User: The target is a transposase IS200-like domain-containing protein from the DPANN group.

Target sequence: METKYKHYRNSVGNGLRNVQITTKCRYRMMRKERIATYCKVSIEEACKKHKIEIVILKVLPEHSHLMVDIPRTMSDSKLMQILKGLSAFILFRLCPNLRKRYPKGHFWSDGYFCEGVGVNDFEKVYNYIEKQEEHHGLA

Starting nanobody, numbered sequentially: QWQLVESGGGLVQAGGSLRLSCTASGFTVSDYFMGWYRQTAGNEREWVAFILRDGLTRYADSVKGRFTISRDNAKNTVYLQMNSLKPEDTAVYYCAARESGSTGFSWGQGTPVTVSS

Structure prediction before any mutation:
Amino acid sequence: METKYKHYRNSVGNGLRNVQITTKCRYRMMRKERIATYCKVSIEEACKKHKIEIVILKVLPEHSHLMVDIPRTMSDSKLMQILKGLSAFILFRLCPNLRKRYPKGHFWSDGYFCEGVGVNDFEKVYNYIEKQEEHHGLA
Amino acid sequence: QWQLVESGGGLVQAGGSLRLSCTASGFTVSDYFMGWYRQTAGNEREWVAFILRDGLTRYADSVKGRFTISRDNAKNTVYLQMNSLKPEDTAVYYCAARESGSTGFSWGQGTPVTVSS
């Protein structure tokens, strides 16, 4: 598939990533609508600061699942540093009481899932994420 | 103030074409995630096509090969060219926009499209 951006040897479209991050110890902290809202805002602000486009984001009780389009120069490890580290930093500033439950400031688990999304897989990945039910009124 | 104004909907026979337009005011379309959604009575809105800030386009399988999303930055307008229309394409079509890093869309008022057999 051709895109508006002219590629230099068919490298266009490699910025899409399918990502999951999970709360420390898989705690269901985000079943609470208020906490889920703070998490959503924190992820959004982290992405905005680094020009990461959020294609779709679902915040589930114990993990967040998203597809993003990252700048050409951004590594997957930098993406994950932003999504996990910066979003947690912002989250604790928005909701300081969470620090009492996470005194070391590690809201997200060390593990994560991050894979590139092929041109032909966009709809499959997008629709999979879209159909995940946020059961808890997360919007 | 942010506004999105859709136009170009109407009645067309199966096999025909329509071009929808979405003109933005209060922001620059190339700085935003832009898309088209559609909605039939009793159903949730479904995505049709996206154009990302970097110009990357994506389409739902049901419209791939028949619809084309594009933008004209000079006119601050996003288009949906709809070819080979089918009765199943009958819906109200909505333009959608959001800032980079946001997940909430701003919506236009919608433009109805009816495709008759």

All structures and effects on binding here are computed predictions, not measurements.

Explain what Phe33Arg does to binding. In the binder's CDR1, Phe33 rests on target Glu53 and Val55.

Expert: It severely impairs predicted binding, and no reliable pose emerges. A charged side chain probably suits target Val55 poorly. The start remains the running best.

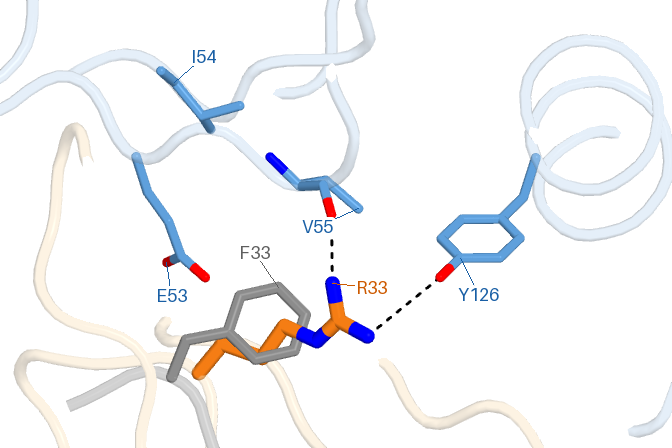
Phe33Arg near target Glu53 and Val55, with the old side chain gray, the new one orange and target residues blue. The close-ups each come from a single predicted structure, whose polar contacts are dashed; the text counts only contacts that most of the models share.

User: State how Asp54Arg alters the interaction. This CDR2 aspartate lies near the likewise negative target Asp69.

Expert: The predicted interaction is enhanced, and this mutant becomes the running best. Arginine forms a salt bridge with target Asp69 and hydrogen bonds to the target backbone at Val12, Gly13 and Ile70. Turning repulsion into attraction likely outweighs having target Arg72 nearby.

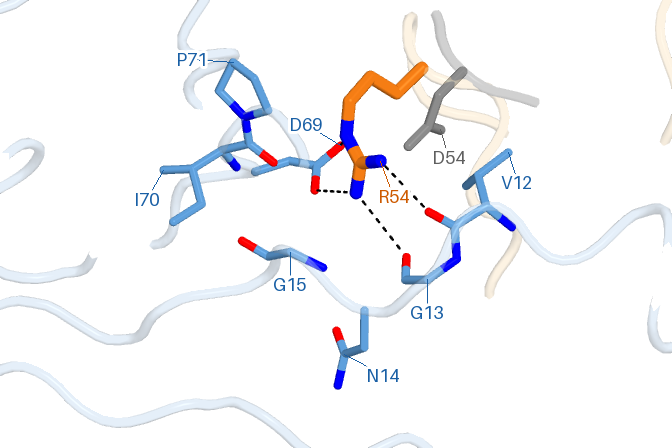
Asp54Arg with target Val12, Gly13, Asp69 and Ile70.

User: Could Tyr32Asp/Leu56Ile/Gly101Asn give a tighter hold? Binder Leu56 sits against target Val12 and Leu16, while binder Tyr32 and Gly101 graze target Glu53 and Ile54, respectively.

Expert: No, a far looser hold is predicted. With three replacements and no dependable pose, the cause stays open.

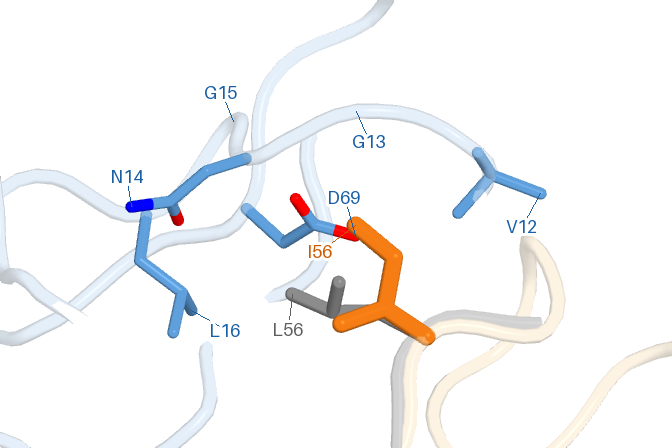
Leu56Ile, laid onto the earlier pose, near target Val12 and Leu16.

User: Explain what Arg98Asn does to binding. This CDR3 arginine hydrogen bonds to the backbone of target Val55.

Expert: It greatly impairs modelled binding. Asparagine makes no lasting contact, probably because it is too short to reach that target strand.

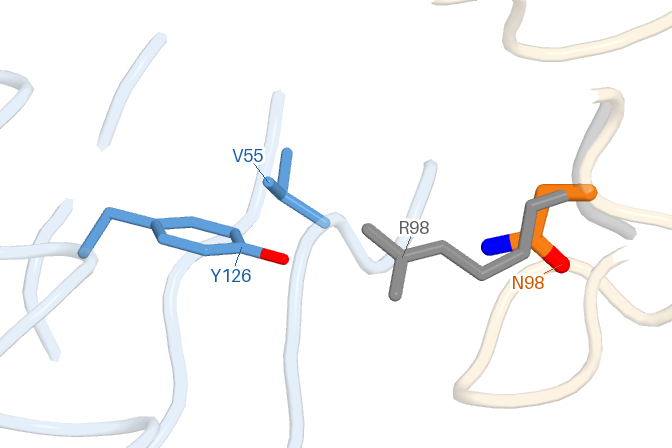
Arg98Asn with target Val55 and Tyr126.

User: State how Arg54Asn alters the interaction. Binder Arg54 pairs with target Asp69 and bonds to nearby target backbone.

Expert: The computed interaction is sharply diminished. Asparagine hydrogen bonds to target Asp69, but the salt bridge and backbone bonds are gone. A short, neutral partner seems insufficient here.

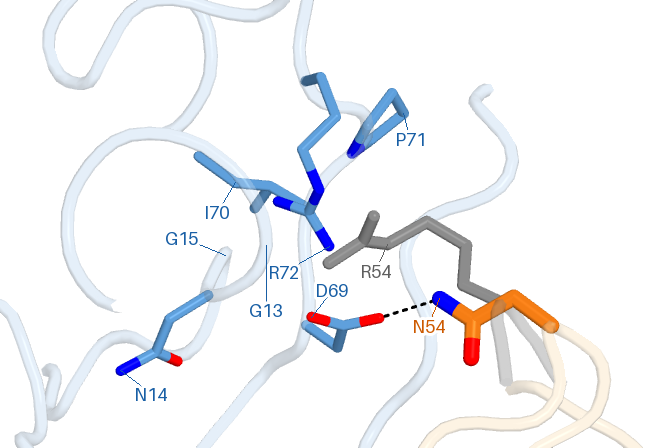
Arg54Asn with target Gly13, Asp69 and Ile70.

User: Could Arg54Tyr/Gly101Arg/Ser102Val tighten the hold? Besides that same arginine, it replaces two CDR3 residues that brush target Ile54 and Glu44.

Expert: No, the expected hold is much looser. Tyrosine lies against target Lys51, and valine makes only glancing contacts. Binder Arg101 bonds to target Glu44 and pairs with Glu45, but approaches the target's positive Lys48. Losing the bridge to target Asp69 plausibly contributes, though no replacement is isolated.

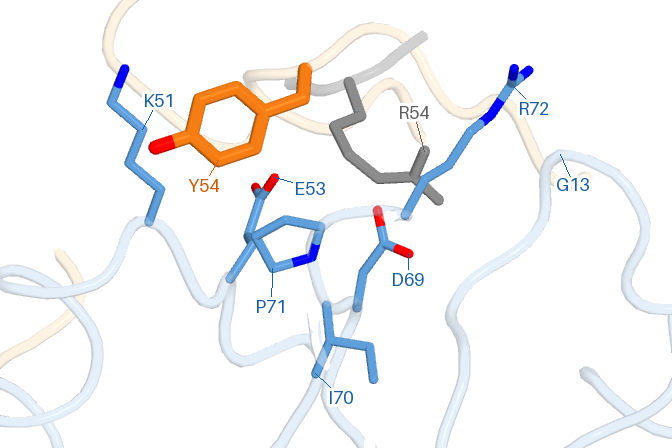
Arg54Tyr with target Lys51 and Asp69.

User: Explain what Arg58Leu does to binding. This CDR2 arginine hydrogen bonds to target Asn14 and leans on target Leu16, Val119 and Phe122.

Expert: It enhances predicted binding and joins Asp54Arg in the running best. Leucine gives up the hydrogen bond but keeps the hydrophobic contacts, suggesting that this patch prefers a nonpolar side chain.

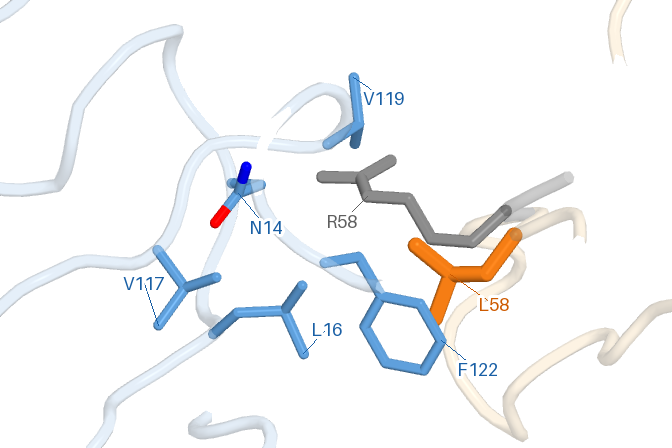
Arg58Leu with target Asn14, Leu16, Val119 and Phe122.

User: State how Leu58Asn, on that same patch, alters the interaction.

Expert: The modelled interaction is greatly diminished. Asparagine touches only target Phe122. It is close to leucine in size, so its polarity is the likely problem.

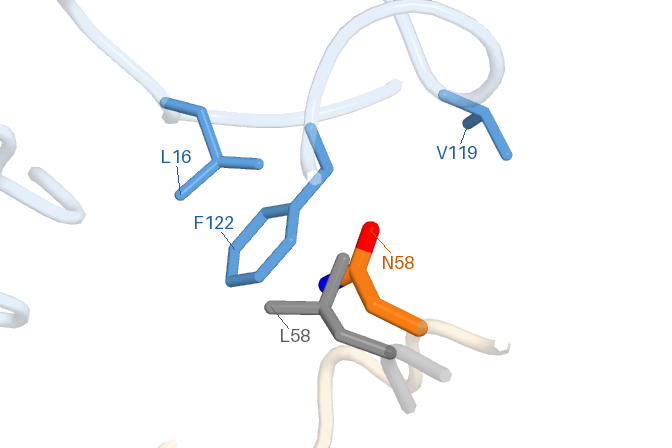
Leu58Asn with target Leu16, Val119 and Phe122.

User: Could Ser100Gly give a tighter hold? This CDR3 serine only skims target Lys48, Ile52 and Glu53.

Expert: No, the predicted hold stays similar, and the running best keeps serine. Glycine has no persistent contact, and binder Thr103 loses its contacts with target Glu44 and Leu57. The serine side chain apparently contributes little.

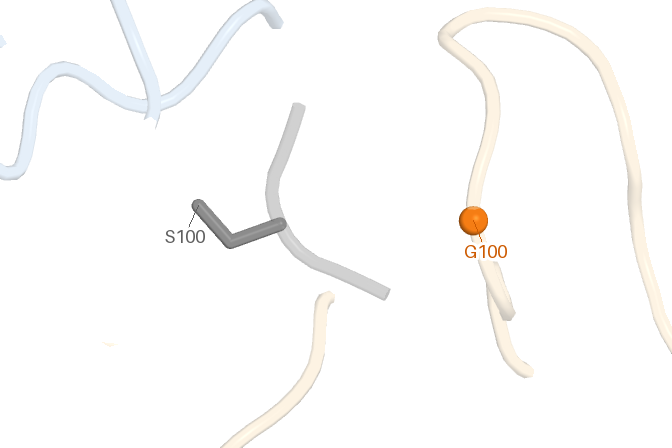
Ser100Gly, with the old binder laid onto the new pose and no target residue close enough to draw.

User: Explain what Tyr32His/Leu56Tyr/Glu99Tyr does to binding. Binder Tyr32 grazes target Glu53, binder Leu56 meets target Asn14 and Leu16, and binder Glu99 forms a salt bridge with target Lys48.

Expert: It impairs computed binding. Histidine still grazes target Glu53, binder Tyr56 merely brushes target Asn14, and binder Tyr99 finds no stable partner. The lost packing, the lost salt bridge or both could be responsible.

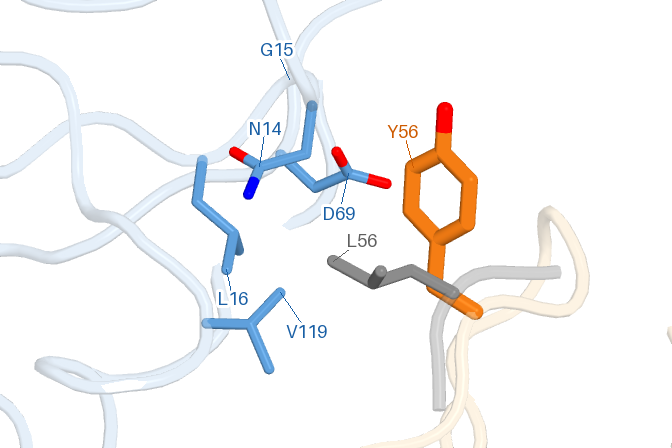
Leu56Tyr with target Asn14 and Leu16.

User: State how Leu58Phe/Arg98Tyr/Ser100His alters the interaction. The leucine covers the hydrophobic patch, the arginine bonds to the backbone of target Ile54 and Val55, and the serine touches the target only lightly.

Expert: The predicted interaction is drastically diminished, with no trustworthy pose to inspect. Removing binder Arg98 is costly in the Arg98Asn mutant and may be here too, but the other replacements could share the blame.

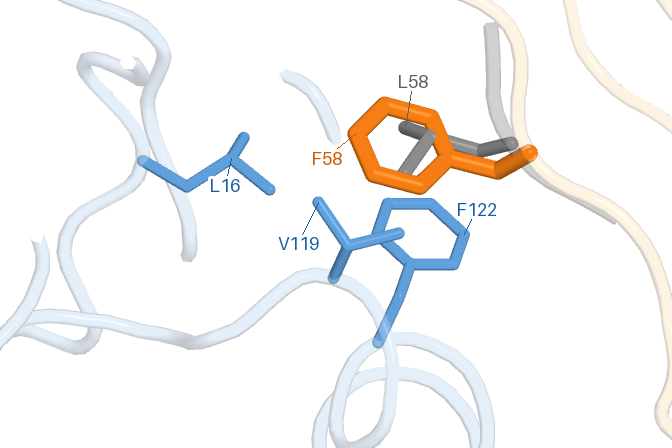
Leu58Phe with target Leu16, Val119 and Phe122.

User: Could Phe33His tighten the hold? It puts a different ring where phenylalanine meets target Glu53 and Val55.

Expert: No, the modelled hold is looser. Histidine stays against target Val55 but loses Glu53. A smaller, more polar ring probably covers this strand less well, although it fares better than arginine.

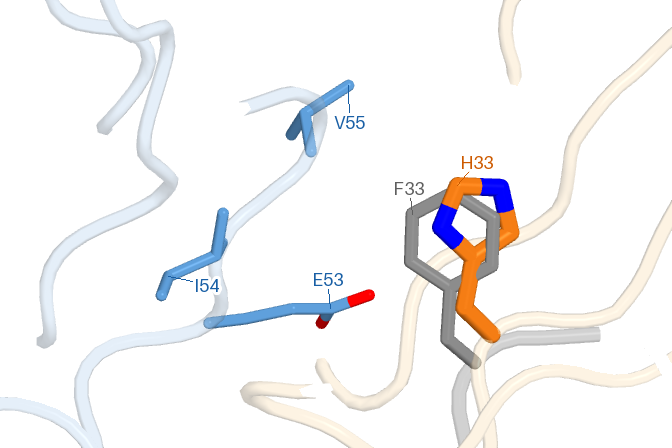
Phe33His with target Glu53, Ile54 and Val55.

User: Explain what Arg54Leu/Ser100His/Thr103Lys does to binding. The arginine now engages target Asp69, Ile70 and Pro71, and the serine skims the surface. The CDR3 threonine hydrogen bonds to target Glu44 and touches target Leu57.

Expert: It strongly impairs expected binding. Leucine retains only target Pro71, histidine grazes target Glu53, and lysine presses against the like-charged target Lys40. Both the missing salt bridge and the new repulsion may matter.

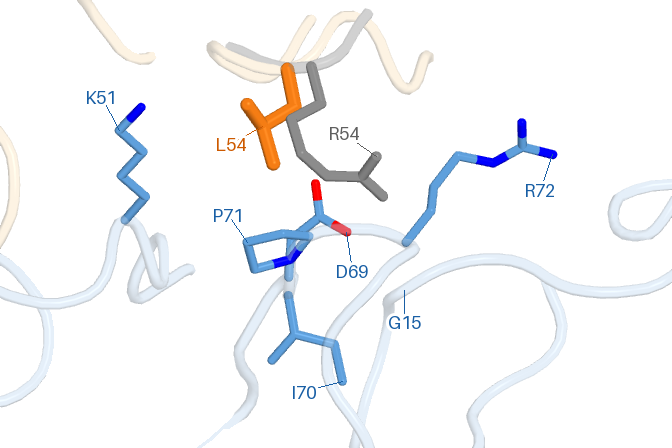
Arg54Leu with target Asp69, Ile70 and Pro71.

User: State how Leu52Met alters the interaction. This CDR2 leucine nestles against target Glu53, Val55 and Asp69.

Expert: The computed interaction is diminished. Methionine keeps target Glu53 and Val55 but loses Asp69. A branched, less flexible side chain may fit this spot better.

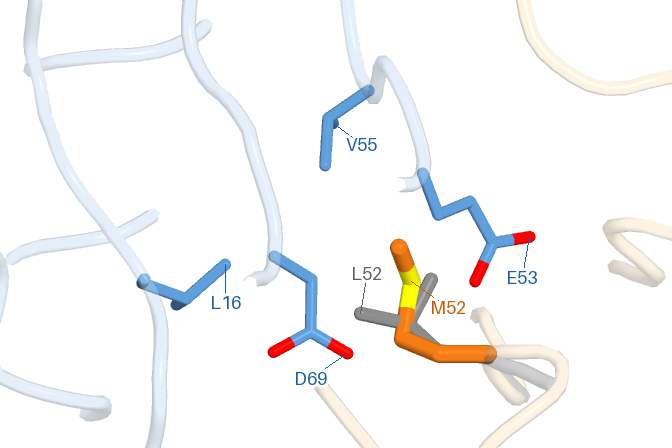
Leu52Met with target Glu53, Val55 and Asp69.

User: Could Arg54Trp give a tighter hold where the arginine meets target Asp69, Ile70 and Pro71?

Expert: No, the predicted hold is far looser. Tryptophan lies against target Lys51 and Pro71 and bonds to that lysine's backbone. These contacts apparently cannot replace the charge pairing with target Asp69.

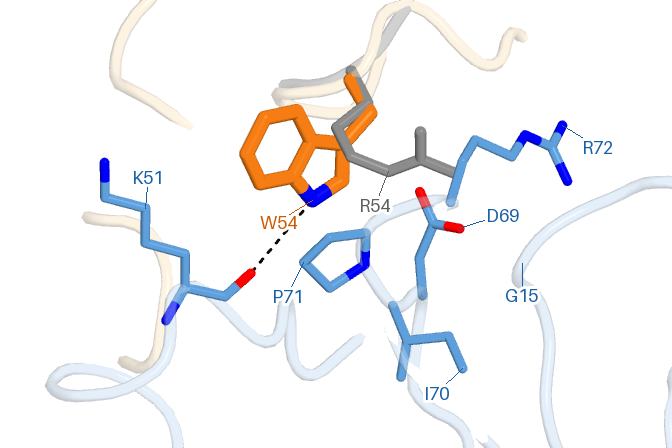
Arg54Trp with target Lys51, Asp69 and Pro71.

User: Explain what Leu58Trp does to binding. The leucine contacts target Leu16, Val119 and Phe122.

Expert: It severely impairs modelled binding. Tryptophan touches the same residues, so its own contacts do not explain the drop. Its bulk may displace its neighbors, since binder Leu56 loses target Leu16 and binder Arg54 loses target Pro71.

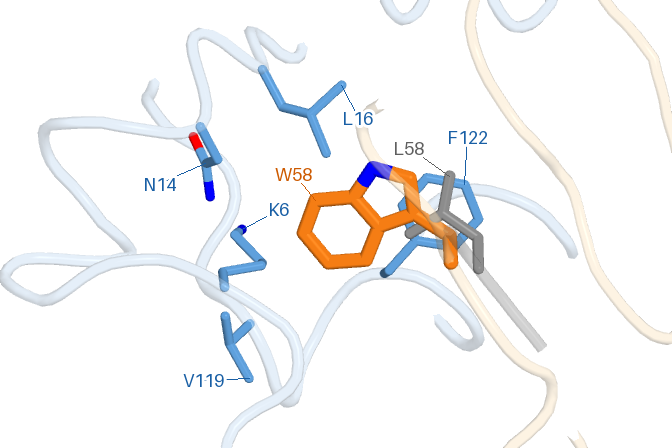
Leu58Trp with target Leu16, Val119 and Phe122.

User: State how Thr103Ser alters the interaction. The threonine contacts target Glu44 and Leu57.

Expert: The predicted interaction is essentially unaltered, so the running best stands. Serine has no consistent contact, while binder Arg53 gains a salt bridge with target Glu53 and binder Ser100 bonds to the backbone of target Ile54. Either these compensate or the threonine's contacts matter little.

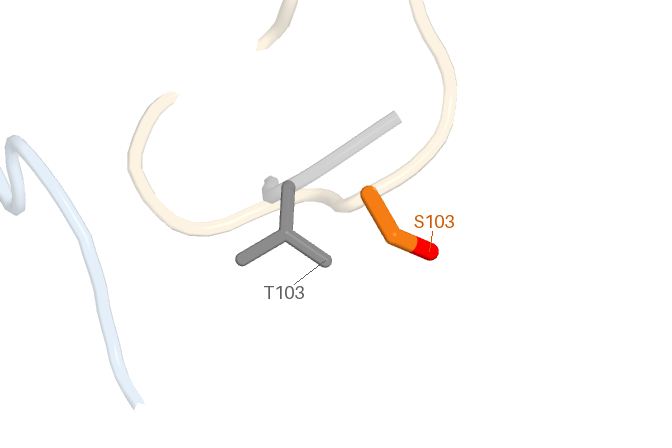
Thr103Ser, with the old binder laid onto the new pose and no target residue near enough to show.

User: Could Leu52Ile/Gly101Ile/Thr103Val tighten the hold? The leucine meets target Glu53, Val55 and Asp69, the glycine brushes target Glu44 and Ile52 through Ile54, and the threonine contacts target Glu44 and Leu57.

Expert: Yes, a tighter hold is predicted, and all three replacements enter the running best. Binder Ile101 settles against target Glu44, Ile54 and Leu57, and its backbone hydrogen bonds to that glutamate. Binder Ile52 keeps target Glu53 and Asp69, while the valine makes no lasting contact. Elsewhere, binder Arg53 pairs with target Glu53, and binder Leu58 loses target Leu16 and Val119. The added nonpolar packing from CDR3 is a plausible reason, but no single replacement can take the credit.

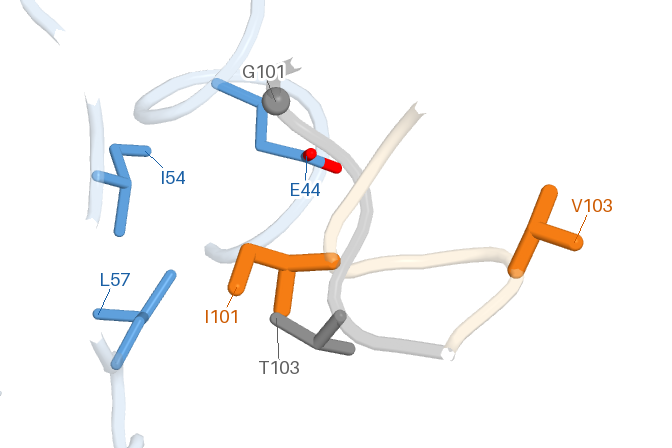
Gly101Ile/Thr103Val with target Glu44, Ile54 and Leu57, the old binder laid onto the new pose.

User: Which design ranks highest overall?

Expert: The mutant carrying Leu52Ile/Asp54Arg/Arg58Leu/Gly101Ile/Thr103Val does. It has a confidently modelled interface and is predicted to bind far better than the start.

Its sequence: QWQLVESGGGLVQAGGSLRLSCTASGFTVSDYFMGWYRQTAGNEREWVAFIIRRGLTLYADSVKGRFTISRDNAKNTVYLQMNSLKPEDTAVYYCAARESISVGFSWGQGTPVTVSS

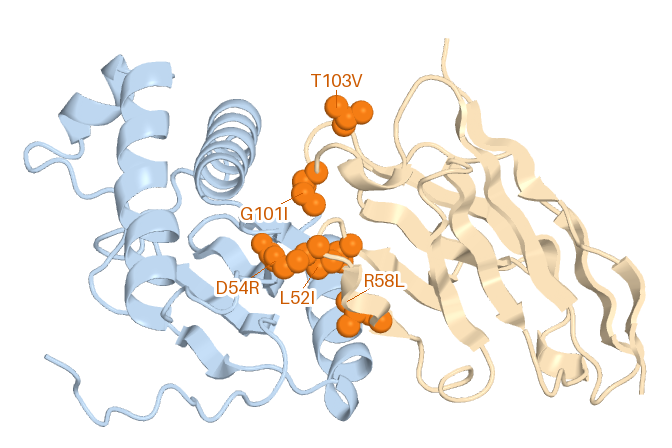
The final complex, with the target pale blue, the binder pale orange and side chains that differ from the start as orange spheres.

User: What does this target want from a binder?

Expert: In CDR2, the predictions favor arginine at binder position 54, pairing with target Asp69 and bonding to nearby backbone. They also favor a medium-sized nonpolar side chain, leucine, at position 58 against target Phe122. Along the target strand from Glu53 to Val55, they favor binder Phe33 for packing and the long Arg98 for backbone hydrogen bonds. Branched aliphatic residues appear to suit binder positions 52 and 101, though the isoleucines are supported only as part of a combined change. Binder Trp47 and Phe50 also cover target Phe122 and Tyr126 on a helix, but no mutant tests them.

Binder positions 100 and 103 tolerate the small replacements tried. The predictions disfavor an acidic or neutral residue at 54, a polar or oversized one at 58, arginine or histidine at 33, methionine at 52 and a short side chain at 98.